Mutational analysis of a nanobody designed against a pectate lyase

The starting design was a 120-residue nanobody (VHH), modelled against a stretch of strands and loops on a pectate lyase from Pleosporineae. All structures and changes in binding described here were computed, and none was measured. Residues are numbered sequentially along each chain, not by an antibody scheme.

Target sequence: MKASIIASTLALASSALAYPGAAPPTPLFTIQLANDISGANAIRSVPANGIANTFINVFANTVLVKGGVIMATSLQNVAPGGTNINCVVNKADGTFVGNVNNQKTFLDLDGIEGRAVEVDASAFTIKCNPQ

Starting design: QVQLQESGGGLVQAGGSLRLSCAASGSISNIIYMGWYRQAPGKQRELLASIQSDGGTYYADSVKDRFTISRDNAKNTVYLQINSLKPEDTAVYYCNSNVRRSSGRRDFYWGQGTQVTVSS

Predicted starting complex, target first:
Amino acid sequence: MKASIIASTLALASSALAYPGAAPPTPLFTIQLANDISGANAIRSVPANGIANTFINVFANTVLVKGGVIMATSLQNVAPGGTNINCVVNKADGTFVGNVNNQKTFLDLDGIEGRAVEVDASAFTIKCNPQ
Amino acid sequence: QVQLQESGGGLVQAGGSLRLSCAASGSISNIIYMGWYRQAPGKQRELLASIQSDGGTYYADSVKDRFTISRDNAKNTVYLQINSLKPEDTAVYYCNSNVRRSSGRRDFYWGQGTQVTVSS
Repeated sequence: MKASIIASTLALASSALAYPGAAPPTPLFTIQLANDISGANAIRSVPANGIANTFINVFANTVLVKGGVIMATSLQNVAPGGTNINCVVNKADGTFVGNVNNQKTFLDLDGIEGRAVEVDASAFTIKCNPQ
Repeated sequence: QVQLQESGGGLVQAGGSLRLSCAASGSISNIIYMGWYRQAPGKQRELLASIQSDGGTYYADSVKDRFTISRDNAKNTVYLQINSLKPEDTAVYYCNSNVRRSSGRRDFYWGQGTQVTVSS
């Protein structure tokens, strides 16, 4: 018999190894958003599930929200877990702002050194994935 | 490290006034701001006022006509003058600060809180 049947069985072997009994828990990434001008700050956890979430939704019902708007200066990782996680922060239009992870734990949102400058981060998104 | 120690809370009648104090000690040279929050039972913590190291002030809209924040730099102490007190001002009042590290990170510090109770 030719190896064509064997090649078909080799293609099926990979599916048998990919079935765990239950999905592992989604790890969380804990972040703090801060406004150095007002003193507002809050801590939230974001699941590392590859789903983009807006800052206004992540930090809903915190002191950071004033009049439906979040003005902020920085974002930082405050409780690194055991799983390596990278979180990408983008503007609403998809422009890359920066990232935070287990090693790079601080992101200046305004990009300006020296004097702190608030940015409207309401529509910024954060998307976290295991590394 | 920064330590924050509040004082000046207590029981007061409606319409009265209190002055809260927050003394900062430790590694205080890189403090960005000092400020005041409060938390009533079953409620979320609420930002009230802050003062930056350069003297700039911030007030929540709910309190800006009754509360005044000030600083004595010689004592490294921030004050919150709270006037025309109402029973709904009853809460634990917390001093808060952040400190800039050389890496850029912010270390956030909280006092233990001081109780303000306003009787009707």

The nanobody gathered around the target segment from D36 to N41. Its Y33 (CDR1), Y37 (framework), S50 and Q52 (both CDR2) hydrogen-bonded to that segment's backbone, while I32, L47 and Y58 lay against it. In CDR3, N98 hydrogen-bonded to target D36, R106 formed a salt bridge with the same aspartate, R105 reached target N77, T105 and F106, and F108 rested on target Q32, A34 and N41. Each design below was made from, and compared with, the best one so far, called the incumbent.

The S103->P variant looked like a far worse binder than the incumbent in the prediction. Binder S103, in CDR3, had made no steady contact with the target, yet the variant could not be placed reliably. Lost contacts do not explain this, although proline restricts the backbone and may have distorted the loop.

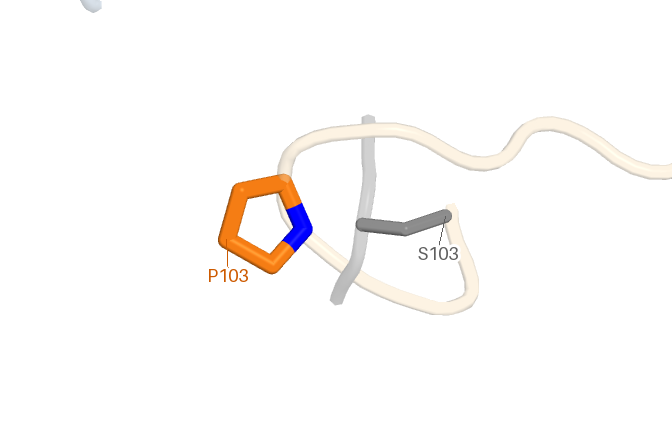
S103->P laid onto the earlier pose, with the old side chain gray and the new one orange; target residues, blue in these close-ups, are too distant to be drawn. Each close-up shows one of several predicted models, with close polar atoms joined by dashes; the discussion ignores those that don't recur across predictions.

When I32->V + F108->L was assessed, the binder was predicted to underperform the incumbent by a wide margin. Both mutations shrank hydrophobic side chains, one in CDR1 against target D36 and one in CDR3 against target Q32, A34 and N41. No dependable pose emerged, and this design alone could not apportion the loss.

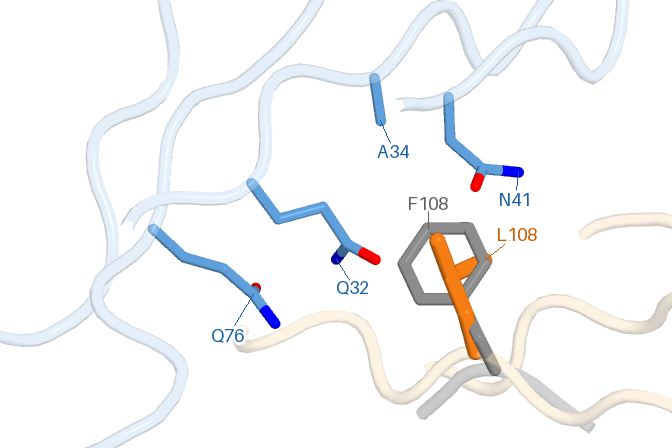
F108->L with target Q32, A34, N41 and Q76.

F108->L was then examined alone, and predicted binding was greatly diminished. Leucine kept contact with target N41 but not with Q32 or A34. Binder N98 also lost its hydrogen bond to target D36, and binder R105 its bond to the backbone of target T105. In this setting, the phenyl ring apparently both covered the strand surface and steadied the rest of CDR3.

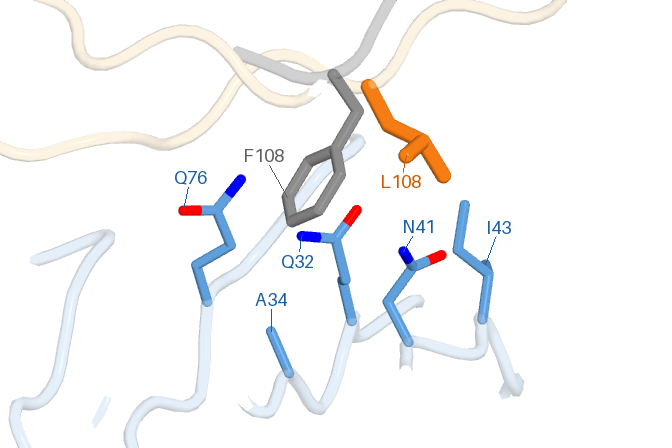
F108->L with target Q32, A34, N41, I43 and Q76.

The G104->N variant was computed to be neither a better nor a worse binder than the incumbent. The CDR3 glycine had only grazed target F106, and asparagine made similarly faint contact with F106 and Q76. Binder N96 gained a hydrogen bond to target N41, while binder R105 lost its bonds to target N77 and T105. These changes may have offset each other, and the mutation was not kept.

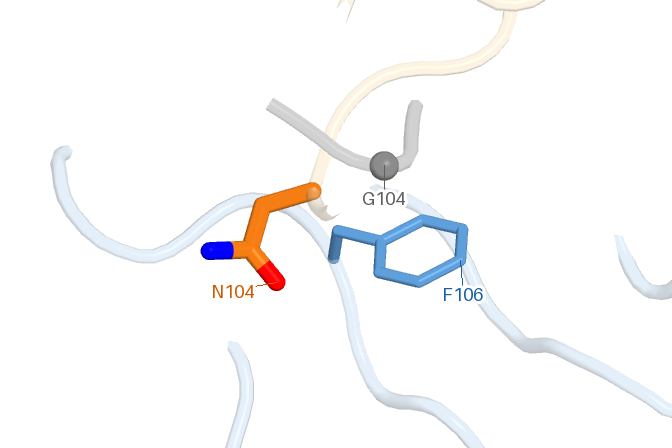
G104->N beside target F106.

With Y33->F, the modelled binder fell far short of the incumbent. The CDR1 ring still lay against target G39, but the hydrogen bonds to the G39 backbone and to target N41 were gone. Since the two side chains differ only by a hydroxyl, that group probably anchored the ring.

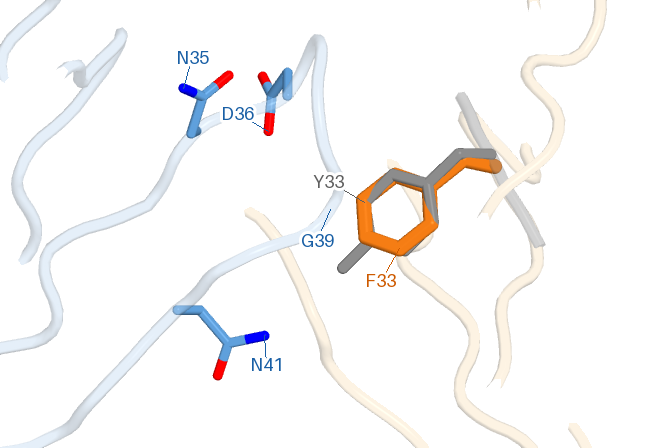
Y33->F with target N35, D36, G39 and N41.

N98->Y sharply reduced predicted binding. The small CDR3 amide had hydrogen-bonded to target D36, and with tyrosine the placement of the binder became uncertain. A broad, rigid ring may have been unable to fit this polar site and still reach the carboxylate.

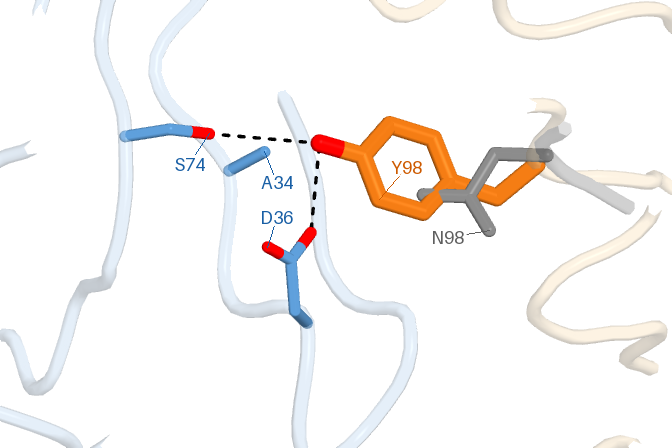
N98->Y with target A34, D36 and S74.

The Q52->V variant appeared to be a much weaker binder in the model. Valine preserved the CDR2 contact with target I37, but its side chain could not replace the glutamine's hydrogen bond to the backbone of target D36. Binder F108 also lost contact with target A34. Hydrophobic contact alone seemed insufficient at this position.

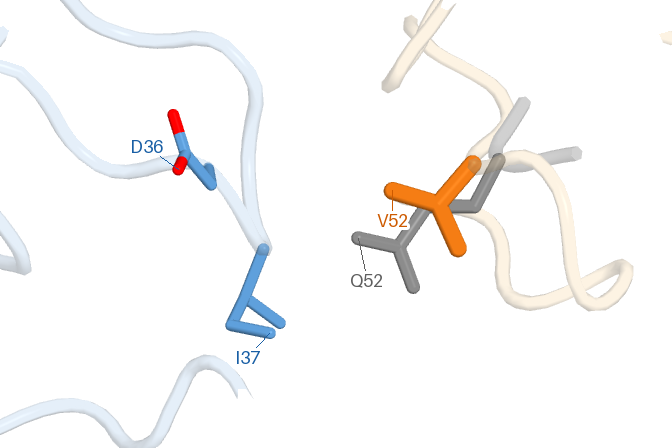
Q52->V with target D36 and I37.

On assessment of F108->N, the binder was expected to perform far below the incumbent. A short polar side chain replaced the ring that had covered target Q32, A34 and N41, and no reliable pose was found. The loss of nonpolar surface was a plausible cause.

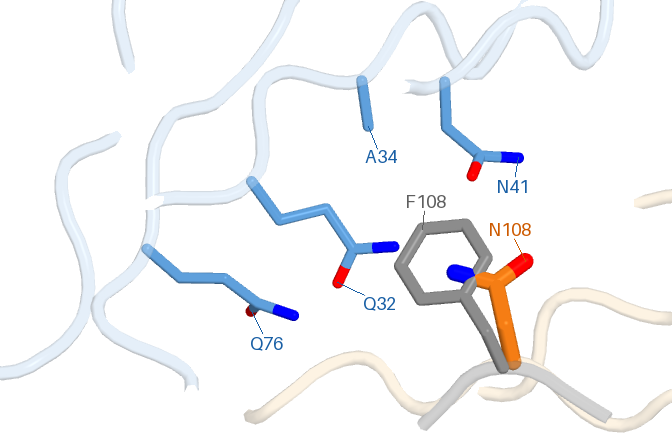
F108->N laid onto the earlier pose, with target Q32, A34, N41 and Q76.

N98->R + G104->N enhanced predicted binding, and this design became the incumbent. At binder position 98, a neutral hydrogen bond to target D36 became a salt bridge, and the long, flexible arginine also hydrogen-bonded to target S74. Binder N104 now lay against target K104 and T105, bonding to the backbone of target Q103, T105 and F106 and to the T105 side chain. Binder R105 again gave up its bonds to target N77 and T105. Because G104->N alone had been neutral, the arginine was evidently needed, perhaps to position the loop so that the asparagine could engage. N98->R was not tested alone.

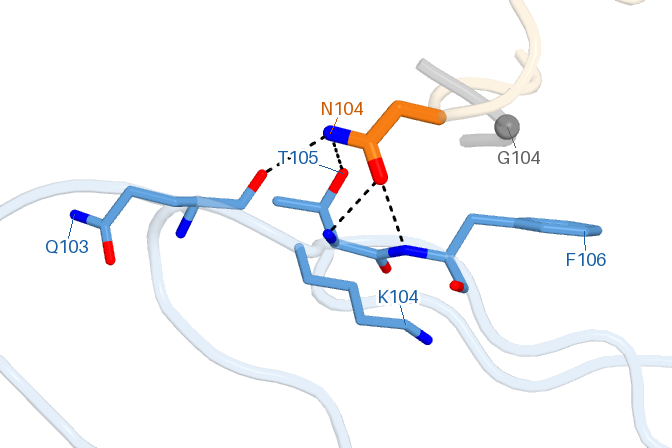
G104->N with the old binder laid onto the new pose, beside target Q103, K104, T105 and F106.

The Y33->F + N104->G variant was predicted to be a worse binder than the new incumbent. Phenylalanine stayed against target D36 and G39 but lacked the bond to the G39 backbone, and glycine exchanged the asparagine's hydrogen bonds for a marginal contact with target F106. The pose shifted, so that binder I32 left target D36 and binder Y37 left target V63. Y37 gained a bond to target N41, and binder R105 engaged target Q76 and N77, but these gains apparently did not compensate. Either mutation could have contributed.

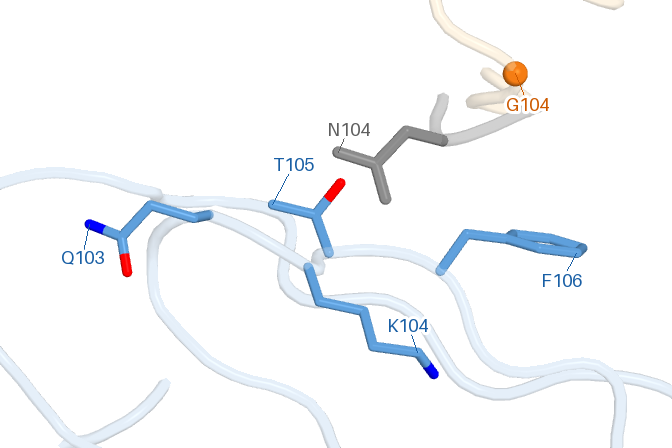
N104->G with target Q103, K104, T105 and F106.

When N104->D + F108->W was assessed, the modelled binder badly underperformed the incumbent and had no trustworthy pose. Unlike asparagine, aspartate cannot donate side-chain hydrogen bonds to the target's backbone carbonyls. Tryptophan added bulk where binder F108 had touched target N41. The two effects were not separated.

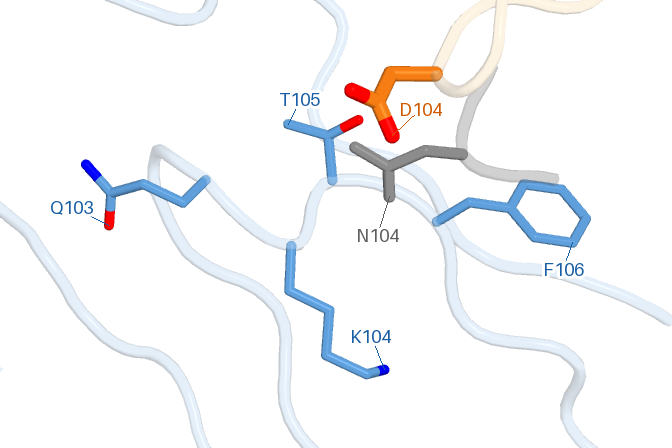
N104->D with target Q103, K104, T105 and F106.

Y33->W + S103->T was examined next, and computed binding dropped steeply. The binder could not be positioned with confidence. Binder S103 had only brushed target F106, whereas Y33 had lain against target D36 and G39 and bonded to the G39 backbone. A larger ring without the hydroxyl was a plausible liability, but a branched threonine might also have disturbed CDR3.

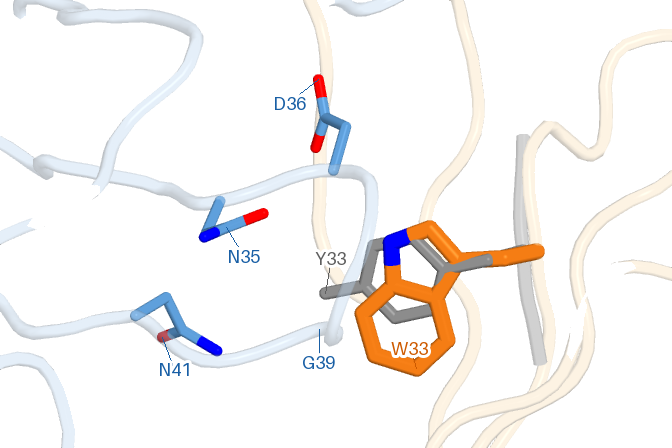
Y33->W with target N35, D36, G39 and N41.

The Y33->K variant looked like a far poorer binder in the prediction, and its pose was unresolved. Lysine can donate hydrogen bonds and might have paired with target D36, but it lacks the flat ring that had rested on D36 and G39. Taken with Y33->F, this suggested that the site required both the ring and its hydroxyl.

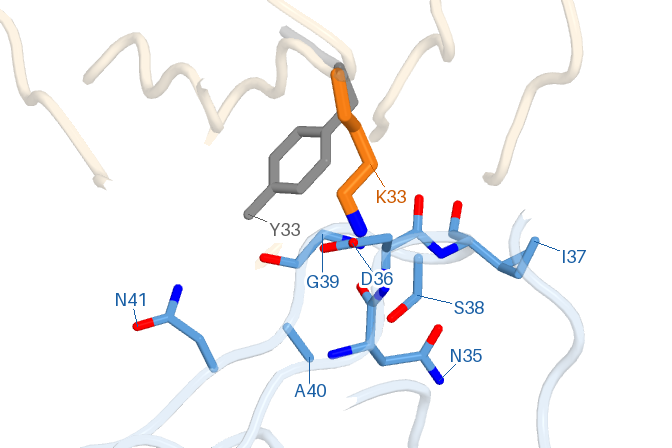
Y33->K laid onto the earlier pose, with target N35 through N41.

Assessed with R98 and N104 in place, F108->L gave a binder predicted to outperform the incumbent, and it was carried forward. In this background, phenylalanine had rested only on target N41. Leucine made just glancing contact with target Q32 and N41, but binder R98 gained a hydrogen bond to Q32. The smaller side chain may have made room for the arginine. That would explain why the same mutation had been costly in the starting design, where the ring covered more surface and the short N98 could not take advantage of the space.

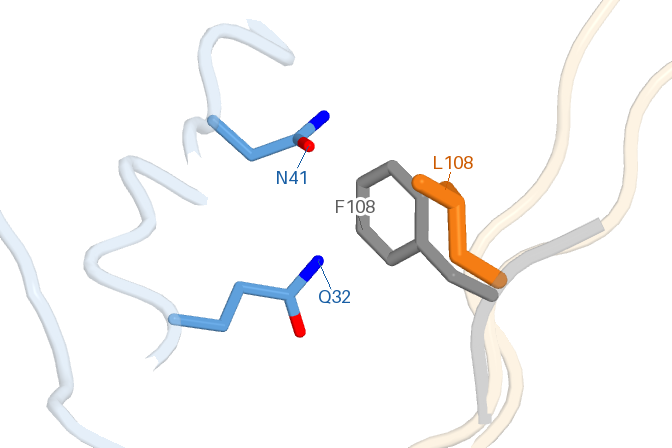
F108->L with target Q32 and N41.

R98->Y + L108->F strongly diminished predicted binding and left the pose in doubt. Tyrosine removed the charge that had paired with target D36 and replaced the side chain that had bonded to target Q32 and S74, while phenylalanine restored bulk nearby. The result agreed with the earlier N98->Y design, although both mutations may have contributed.

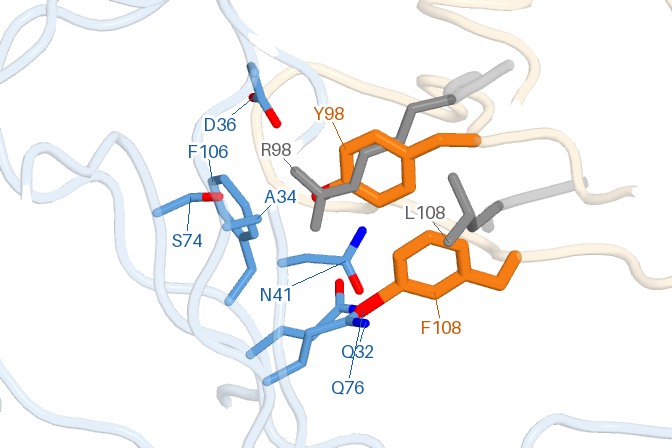
R98->Y + L108->F with target Q32, A34, D36, N41, S74, Q76 and F106.

The Q52->W variant was modelled as a far worse binder than the incumbent. Binder Q52 had lain against target I37 and, in this pose, hydrogen-bonded to its backbone. With tryptophan, no credible placement was obtained. Like valine, it lacked the flexible amide, and its bulk may also have crowded the target loop.

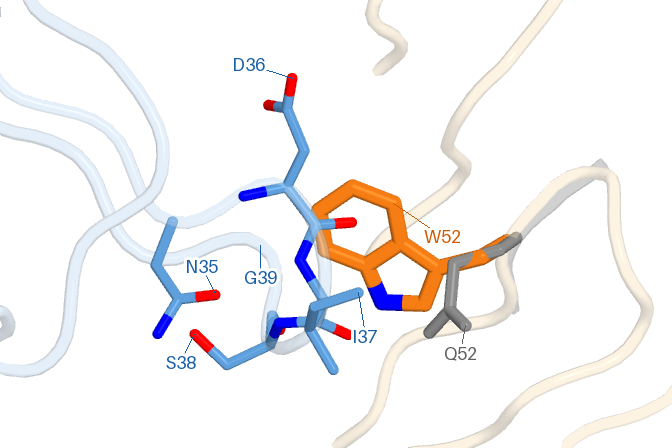
Q52->W laid onto the earlier pose, with target N35 through G39.

The best design overall carried N98->R + G104->N + F108->L, all in CDR3. It was predicted to bind far better than the starting design, and its interface was modelled with confidence. That interface also included a salt bridge between binder R100 and target E113.

Final design: QVQLQESGGGLVQAGGSLRLSCAASGSISNIIYMGWYRQAPGKQRELLASIQSDGGTYYADSVKDRFTISRDNAKNTVYLQINSLKPEDTAVYYCNSRVRRSSNRRDLYWGQGTQVTVSS

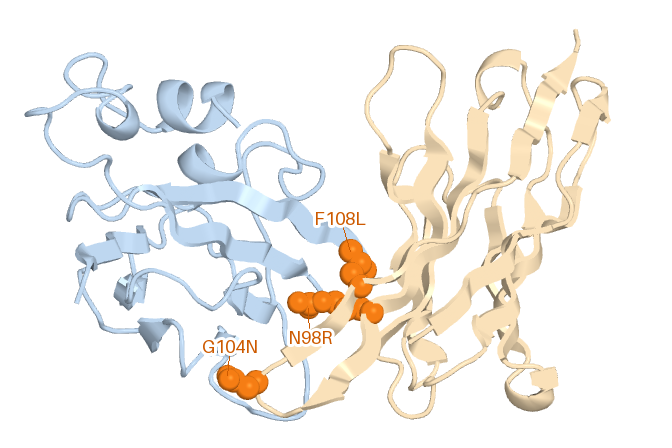
The final complex, with the target pale blue, the binder pale orange and the side chains that differ from the start as orange spheres.

For this target, the predictions favored a binder that satisfies the exposed backbone from I37 to G39 while lying closely against it. Tyrosine at binder position 33 and glutamine at 52 served this purpose, supported by I32, Y37, L47, S50 and Y58, none of which was varied alone. In CDR3, the favored combination was arginine at 98 to engage target D36, Q32 and S74, asparagine at 104 to bond along target Q103 to F106, and leucine at 108. Leucine was preferred only once the other two were present, and phenylalanine was preferred without them. The predictions argued against phenylalanine or lysine at 33, valine or tryptophan at 52, tyrosine at 98, proline at 103 and asparagine at 108. Tryptophan at 33 or 108, threonine at 103 and aspartate at 104 appeared only in unfavorable pairs, so their individual effects remained uncertain.